Side-chain substitutions in an antibody against Burkholderia Gp65

The target is Gp65 from Burkholderia: MSEIACIELSSVPEPLRAIAASRVDDVSGDRLVAFTGCPVIGREADHGEIEFSFPRGVDLRESFIDWMLYWGIPFRVFM

The starting antibody Fv, numbered sequentially along each chain: VH: QVQLVQSGAEVKKPGASVKVSCKASGYTFTGFFMHWVRQAPGQGLEWMGWINPGIGHTNYAQKVQGRVTMTADTSTSTAYMDLRSLRSDDTAVYYCARGDLFLPLDVWGQGTTVTVSS VL: DIVMTQTPLSLSVTPGQPASISCKSSQSLVDFDTYNLLYWYLQKPGQPPQLLIYEASYRFSGVPDRFSGSGSGTDFTLKISRVEAEDVGIYYCMQSLDLPFTFGQGTKVEIK

Predicted starting complex, target first:
């Protein structure tokens, strides 16, 4: 079962939010977000949250955590 | 407009080091990962690693771990790949390539030929 | 490492005829149960690779609509509906689900 990391969009610094790339997936209707320097694709969720598939591989997971720590972005992880 | 320009060809002996540069222009350098990919003569593509220029974090493929250092100079928008303890099987064209998560490896440099021979 | 296996490794095509290239991954490339992190590149003779297809099925900007990608999970296909002389080169699939990023062995497409 994949773990999900979740952040509040409002906790992402405004310069990063302003230049984030996004697209809507034609099939699912999901809004996908790629934040500058973030190694993992996000998906918009309810109530101003962004979800990420929390990487299983150690190297990619560490890169993702490092991005959040560098920008001071609090996160939670769920199953 | 987005462009990656690499340093010129190198000929090296086994045991030496090589440092390839990749000058980026036309985009915000710190906003994209810089990857290094190599291709031995007549062979396929091999990902070597990446650097996040914004925070300086790197990941290296296990095959080159311990012999490679990737760096970025944000003041000149230039990425570097330093490969040490060269062997003949390091002979390849080395590419830098940028990308983000929607479009990994969307812009490539022209390639730098590194030849390692006795 | 995620292993990417392409078939065929070489393909000789009469101009105007279709071509099809298979890419299989050693594990599922699906993220969020929906998104396939699978990409196709073309390396024309003497040039660096160029992106053709992203996320299995989306054409990159400027790529002709005769190129299409399909597939999900571990099995992916690139199709060229009518091969032209400019399509000659080596085609690679690549995955970005996990590090290291890995490529297929390449499929050389040439005109006969």
């Amino acid at each position: 079962m994949s773990e999900i990391a979740c952040i509040e969009l409002s906790s992402v610094p405004e310069p990063l939010r302003a230049i984030a790339a996004s697209r809507v997936d034609d099939v699912s209707g999901d809004r996908l977000v790629a934040f500058t320097g973030c190694p993992v694709i996000g998906r918009e969720a309810d109530h101003g949250e962004i979800e990420f598939s929390f990487p299983r591989g150690v190297d990619l997971r560490e890169s993702f955590i490092d991005w959040m720590l560098y920008w001071g972005i609090p996160f939670r992880v769920f199953m | 407009q987005v462009q990656l320009v690499q340093s010129g060809a190198e000929v090296k002996k086994p045991g030496a080091s090589v440092k390839v540069s990749c000058k980026a222009s036309g985009y915000t350098f710190t906003g994209f990962f810089m990857h290094w990919v190599r291709q031995a003569p007549g062979q396929g593509l091999e990902w070597m690693g990446w650097i996040n220029p914004g925070i300086g974090h790197t990941n290296y493929a296990q095959k080159v771990q311990g012999r490679v250092t990737m760096t970025a100079d944000t003041s000149t928008s230039t990425a570097y790949m330093d490969l040490r303890s060269l062997r003949s099987d390091d002979t390849a064209v080395y590419y830098c390539a940028r990308g983000d998560l929607f479009l990994p490896l969307d812009v490539w440099g022209q390639g730098t030929t590194v030849t390692v021979s006795s | 490492d995620i292993v990417m296996t392409q078939t065929p490794l070489s393909l000789s095509v009469t101009p105007g005829q279709p071509a099809s290239i298979s890419c299989k991954s050693s594990q599922s490339l699906v993220d969020f149960d929906t998104y396939n992190l699978l990409y196709w590149y073309l390396q024309k003779p003497g040039q660096p690779p160029q992106l053709l297809i992203y996320e299995a099925s989306y054409r990159f900007s400027g790529v002709p609509d005769r190129f299409s990608g399909s597939g999900s999970g571990t099995d992916f296909t690139l199709k060229i509906s009518r091969v032209e002389a400019e399509d000659v080169g080596i085609y690679y699939c690549m995955q970005s689900l996990d590090l290291p990023f890995t490529f297929g062995q390449g499929t050389k497409v040439e005109i006969k």

All structures and binding outcomes here come from computation, and none has been measured.

What happens with VH N59Y+F102Q? In the starting design, VH Asn59 in CDR-H2 only grazes the target's Asp59 and Ser63. VH Phe102 in CDR-H3 lies across target strand residues Ala21, Ser22, Arg23, Leu32, Val33, Ala34 and Ile41.

Prediction: The candidate underperforms the start by a wide margin in silico and is set aside. It has no reliable modelled placement, so its contacts cannot be read. A polar glutamine probably suits this largely nonpolar patch poorly, although either substitution could be responsible.

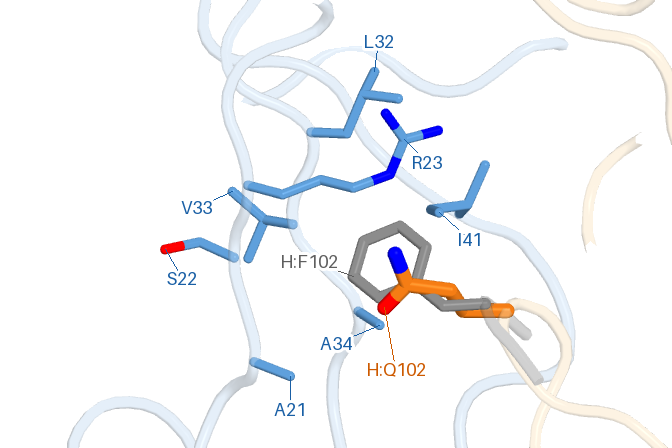
VH F102Q, with the old side chain in gray, the new one in orange and target residues, including Ala21, Leu32 and Ile41, in blue. Throughout, dashed lines are the polar contacts of just the one model drawn; some don't hold up in repeat predictions, and the text doesn't count them.

How does VL Y35N+L99H compare with the start? VL Tyr35 in CDR-L1 rests against the target's Asp25, Asp30 and Leu32 and hydrogen-bonds to its Ser28 and Asp30. VL Leu99 in CDR-L3 meets target Asp59 and Leu60.

Prediction: Predicted affinity decreases, and neither substitution is kept. VL Asn35 scarcely reaches the target, while VL His99 retains only target Leu60. Lost packing and hydrogen bonds may outweigh the contacts gained by VH, but the cost cannot be assigned to one position.

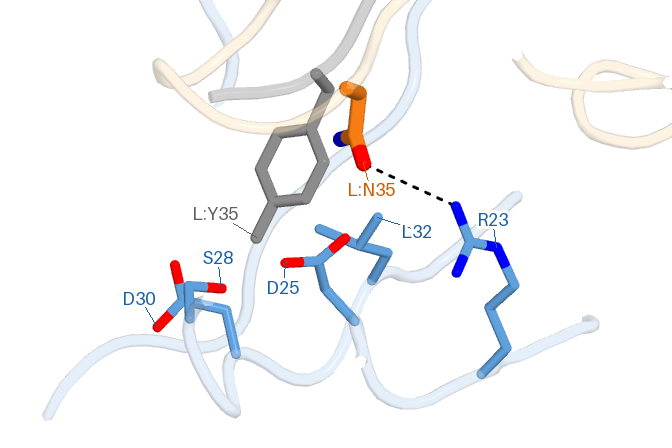
VL Y35N beside target Arg23, Asp25, Ser28, Asp30 and Leu32.

What follows from introducing tyrosines with VH L101Y + VL F32Y? VH Leu101 in CDR-H3 lines the target loop from Cys38 to Ile41. VL Phe32 in CDR-L1 contacts target Ile4, Arg43, Glu51, Phe52 and Ser53.

Prediction: The modelled interaction is about as strong as before, so the start remains the best design so far. VL Tyr32 hydrogen-bonds to the backbone of target Ile41 and Ser53. VH Tyr101, however, covers only target Val40 and Ile41, and neighbouring VH Phe102 loses part of its patch. The gains and losses may cancel.

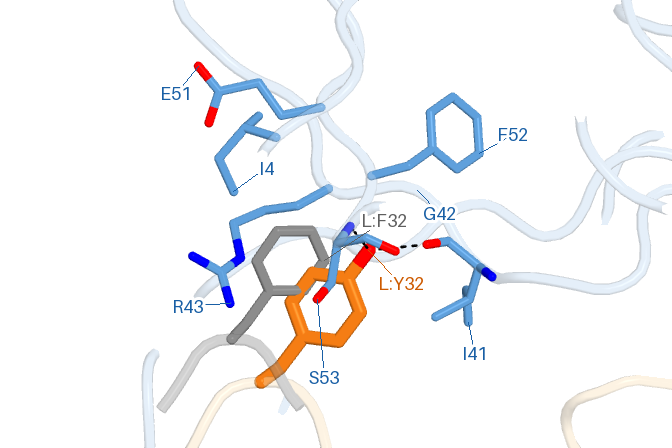
VL F32Y among target Ile4, Ile41, Arg43, Phe52 and Ser53.

What does VL F32N do? It puts a small amide in place of the ring that lies against the target's Ile4, Arg43 and Glu51 to Ser53.

Prediction: This candidate is predicted to bind more weakly and is dropped. VL Asn32 merely brushes target Ser53, and VL Tyr35 loses its hydrogen bonds to target Ser28 and Asp30. Asparagine is probably too short to cover this strand surface.

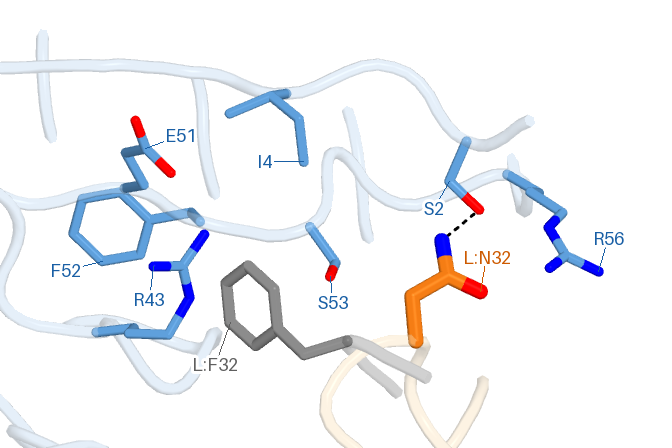
VL F32N with target Ile4, Arg43, Glu51, Phe52 and Ser53.

Where does VH F33S+I55F rank? VH Phe33 in CDR-H1 covers the target loop at Gly37, Cys38 and Pro39, while VH Ile55 in CDR-H2 touches target helix residues Asp66 and Tyr70.

Prediction: It is roughly level with the start by the score and is not adopted. VH Ser33 makes no lasting contact, whereas VH Phe55 keeps the isoleucine's partners and adds target Gly37 and Trp67. The ring gained at one position may compensate for the ring removed at the other.

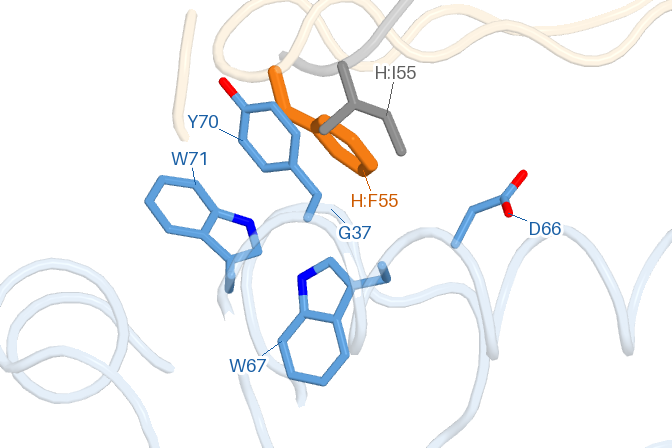
VH I55F near target Gly37, Asp66, Trp67, Tyr70 and Trp71.

How does a positive charge fare in VL F32R? The phenylalanine it replaces touches target Arg43 as well as Ile4, Glu51, Phe52 and Ser53.

Prediction: Predicted affinity hardly moves, and the start is retained. VL Arg32 lies against target Ile4, close to the like charge of target Arg43. Its long side chain may supply enough bulk to stand in for the ring. VL Tyr35 again loses its hydrogen bonds, so that loss alone is unlikely to explain the asparagine result, though here VL Tyr58 gains a bond to target Asp26.

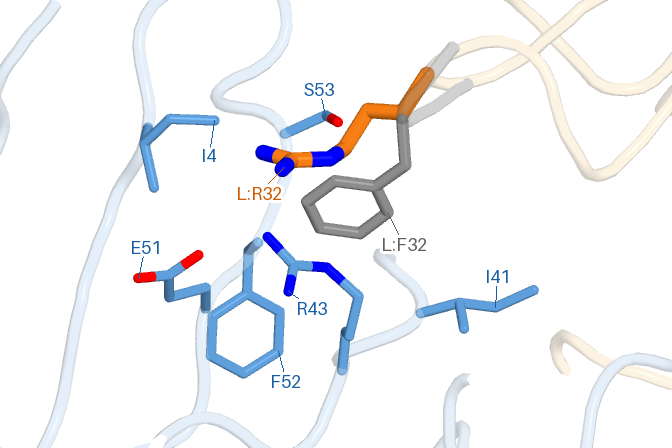
VL F32R alongside target Ile4, Arg43, Glu51 and Ser53.

What is the effect of VH F102G? Glycine removes the side chain that spans target Ala21 to Arg23, Leu32 to Ala34, and Ile41.

Prediction: The modelled interaction gets weaker, so the phenylalanine stays. VH Gly102 has only a glancing contact with target Ile41. The likely cost is the nonpolar surface that the ring buries, perhaps together with greater flexibility in CDR-H3.

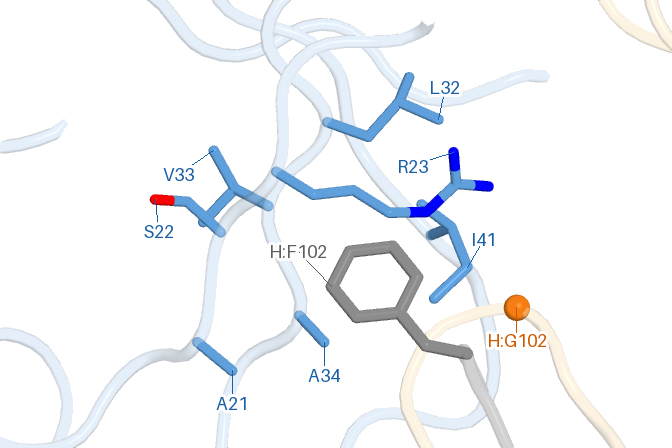
VH F102G facing target Ala21 to Arg23, Leu32 to Ala34, and Ile41.

How does a negative charge fare in VL F32E? The original ring has both Arg43 and Glu51 among its target partners.

Prediction: The candidate is inferior to the start by the score and is discarded. VL Glu32 hydrogen-bonds to target Ser2 and forms no salt bridge with target Arg43, while VL Asp31 loses its bond to target Ser53. With arginine tolerated and glutamate not, side-chain bulk seems to matter more here than pairing with the target's positive charge.

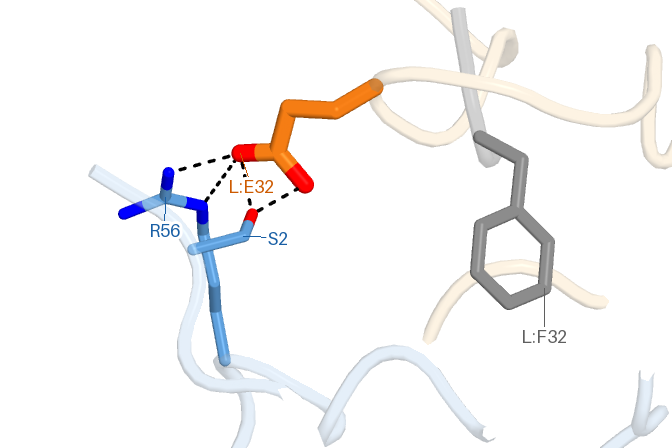
VL F32E near target Ser2 and Arg56, with the old binder superimposed on the new pose.

What comes of VL Y58T? VL Tyr58, in CDR-L2, forms a hydrogen bond with the target's Asp25.

Prediction: The two designs perform about equally in silico, and the tyrosine is retained. VL Thr58 has no persistent target contact. The lost hydrogen bond may be worth little, as is common when water can satisfy the same groups.

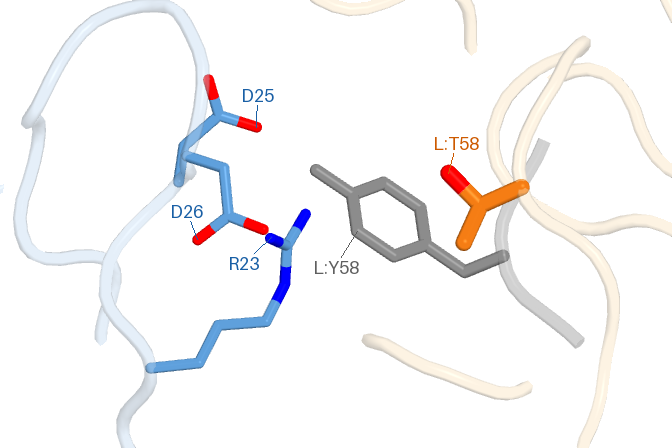
VL Y58T next to target Arg23, Asp25 and Asp26.

What happens when VH G31D adds a side chain to CDR-H1? VH Gly31 makes only faint contact with target Thr36 and Gly37.

Prediction: Predicted affinity increases, making this the best design so far, and VH G31D is carried forward. VH Asp31 only skims target Ile19 and Thr36. VH His57 settles against target Asp66, but it also does so in candidates that bring no gain, so the contacts do not explain the result.

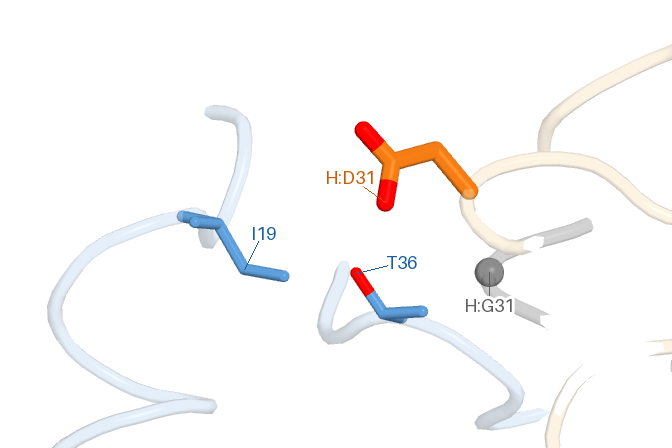
VH G31D beside target Ile19 and Thr36.

How does VH W50L perform on this background? VH Trp50 in CDR-H2 bridges Pro39 in a target loop and Leu60 in a target helix.

Prediction: It is predicted to bind far more weakly than the best design so far and is not kept. VH Leu50 makes no stable contact with the target. Leucine is hydrophobic too, but it presumably lacks the reach and broad face of the indole ring.

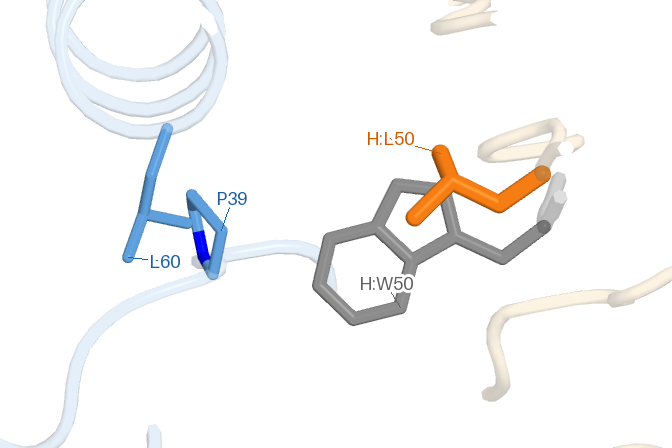
VH W50L with target Pro39 and Leu60.

What about VH F33M? A flexible methionine replaces the ring lying over the target's Gly37, Cys38 and Pro39.

Prediction: The candidate underperforms in silico, leaving the VH G31D design in place. VH Met33 just grazes target Gly37, which suggests that a flat ring fits this loop better. The result is consistent with VH I55F having offset the earlier serine at this position, though it does not prove it.

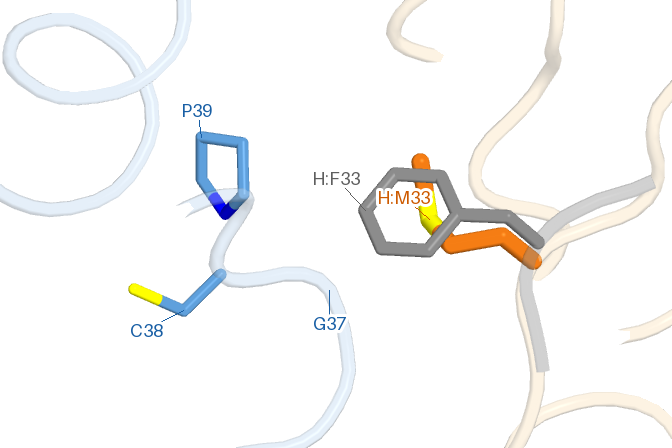
VH F33M at target Gly37, Cys38 and Pro39.

How does VL L99F affect the design? VL Leu99 sits against Asp59 and Leu60 in a helical part of the target.

Prediction: The modelled interaction gets much stronger, and VL L99F joins VH G31D in the best design so far. VL Phe99 has the same partners as the leucine and may fill the space beside them more fully. Elsewhere, VH His57 gains target Tyr70, while VH Phe33 loses target Pro39, VH Trp50 loses target Leu60, and VH Asn52 gives up its hydrogen bond to the backbone of target Gly37. These shifts do not account for so large a gain.

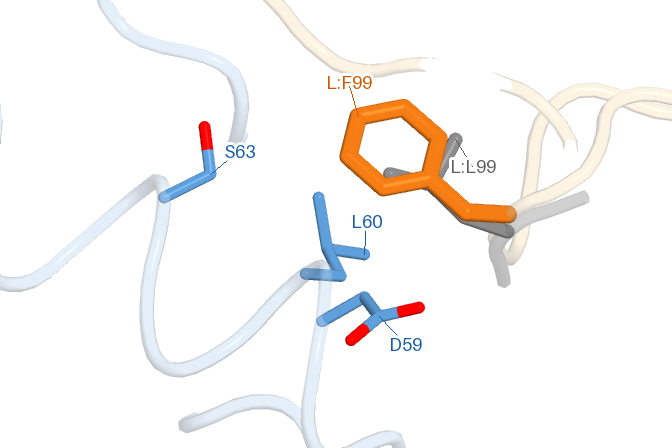
VL L99F near target Asp59, Leu60 and Ser63.

What does a branched aliphatic residue do in VH F102V? The phenylalanine occupies the target strand patch that includes Ala21, Leu32, Ala34 and Ile41.

Prediction: Predicted affinity decreases sharply, and the substitution is rejected. No dependable bound arrangement emerges, so there are no new contacts to interpret. Nonpolar character alone appears insufficient. Glycine costs less, albeit on an earlier background, so the penalty does not simply follow size.

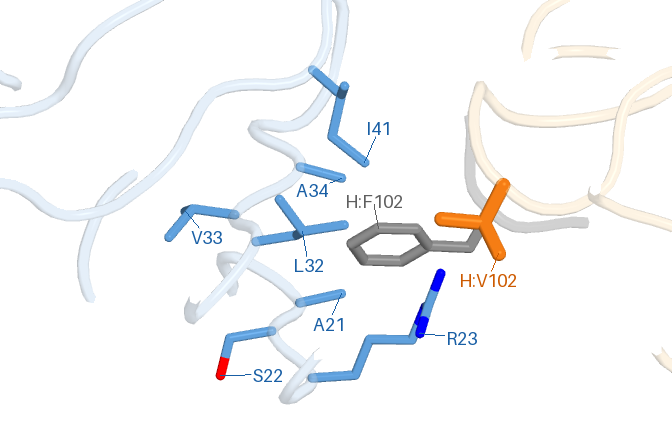
VH F102V with target Ala21, Arg23, Leu32, Ala34 and Ile41.

Where does VH W50M stand? In the best design so far, VH Trp50 rests on the target's Pro39.

Prediction: By the score it is far inferior, and the tryptophan stays. VH Met50 holds no consistent target contact, although VH Phe33 regains target Pro39 and VH Asn52 recovers its hydrogen bond. Together with the leucine result, this points to a need for a large, rigid ring, which may also support the surrounding antibody loops.

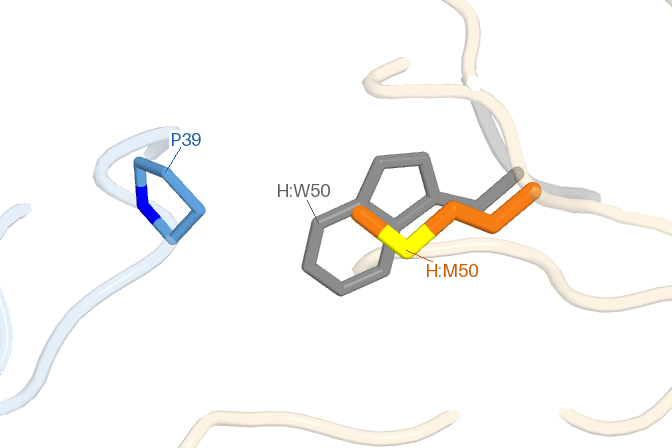
VH W50M beside target Pro39.

What results from VH T30S+D31E? Both CDR-H1 residues lie at the fringe of the interface, with VH Thr30 lightly touching target Thr36 and VH Asp31 brushing target Ile19 and Thr36.

Prediction: The candidate is predicted to bind about as tightly as the best design so far, and neither substitution is carried forward. VH Ser30 remains marginal, while the longer VH Glu31 lies against target Ile19. Both substitutions preserve the side chain's general chemistry, which may be why little changes.

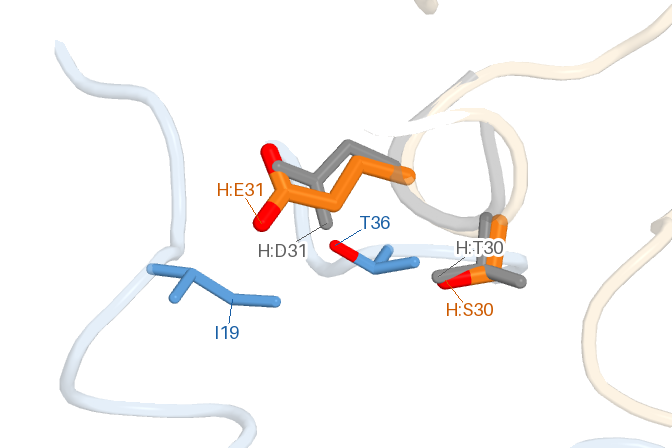
VH T30S+D31E next to target Ile19 and Thr36.

How does VL D31Y+Y35I fare in CDR-L1? VL Asp31 hydrogen-bonds to target Ser53. VL Tyr35 contacts target Asp25, Asp30 and Leu32, with hydrogen bonds to target Ser28 and Asp30.

Prediction: This candidate outperforms the best design so far in silico, and both substitutions are kept. VL Tyr31 lies against target Ile41 and Ser53 and hydrogen-bonds to their backbone. VL Ile35 keeps the nonpolar contact with target Leu32, and VL Thr34 now meets target Val27. The new packing and backbone bonds plausibly outweigh the polar contacts given up, but neither substitution can be credited alone.

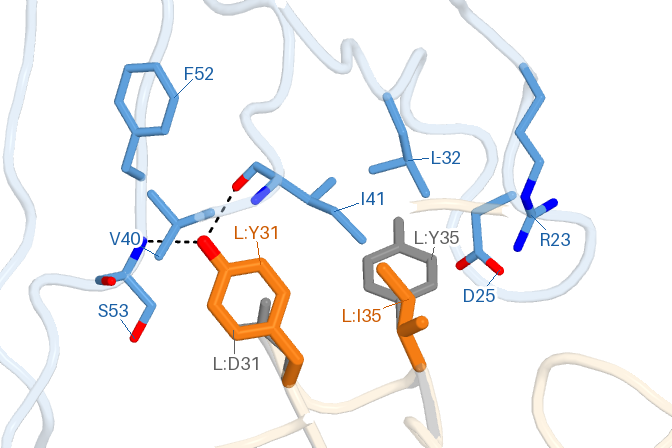
VL D31Y+Y35I among target Asp25, Leu32, Ile41 and Ser53.

The best design overall carries VH G31D and VL D31Y+Y35I+L99F, and is predicted to bind far more tightly than the start: VH: QVQLVQSGAEVKKPGASVKVSCKASGYTFTDFFMHWVRQAPGQGLEWMGWINPGIGHTNYAQKVQGRVTMTADTSTSTAYMDLRSLRSDDTAVYYCARGDLFLPLDVWGQGTTVTVSS VL: DIVMTQTPLSLSVTPGQPASISCKSSQSLVYFDTINLLYWYLQKPGQPPQLLIYEASYRFSGVPDRFSGSGSGTDFTLKISRVEAEDVGIYYCMQSLDFPFTFGQGTKVEIK

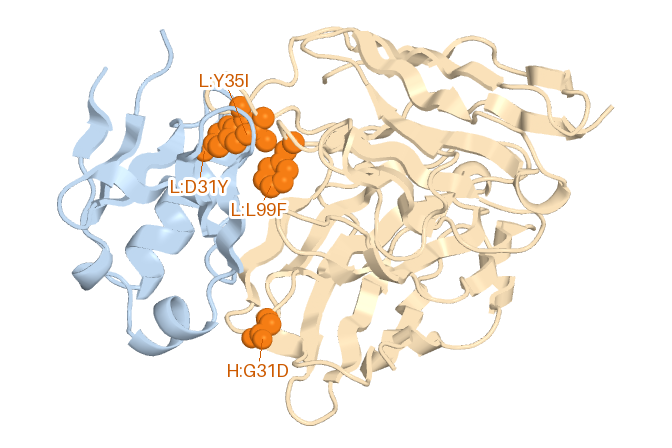
The whole final complex, with the target in pale blue, the binder in pale orange and the side chains that differ from the start as orange spheres.

What, then, does Gp65 want from a binder? The predictions favor aromatic side chains on its nonpolar patches. The clearest cases are VH Phe102 on the target strands around Ala21, Leu32, Ala34 and Ile41, VH Trp50 on target Pro39, and VL Phe99 on target Asp59 and Leu60. Phenylalanine is also preferred to methionine at VH position 33, beside target Gly37. In CDR-L1, the predictions favor VL Tyr31 and Ile35 as a pair, reaching the target backbone at Ile41 and Ser53 and touching its Leu32, along with a large side chain at VL position 32. Aspartate is favored over glycine at VH position 31 for reasons the contacts leave unclear, and glutamate there does about as well when paired with VH Ser30.

The predictions argue against replacing VH Trp50 or VH Phe102 with smaller residues, even hydrophobic ones, against asparagine or glutamate at VL position 32, and against the polar pair VL Y35N+L99H. They are more forgiving at VL position 58, where a side-chain hydrogen bond can be lost with little change in predicted affinity.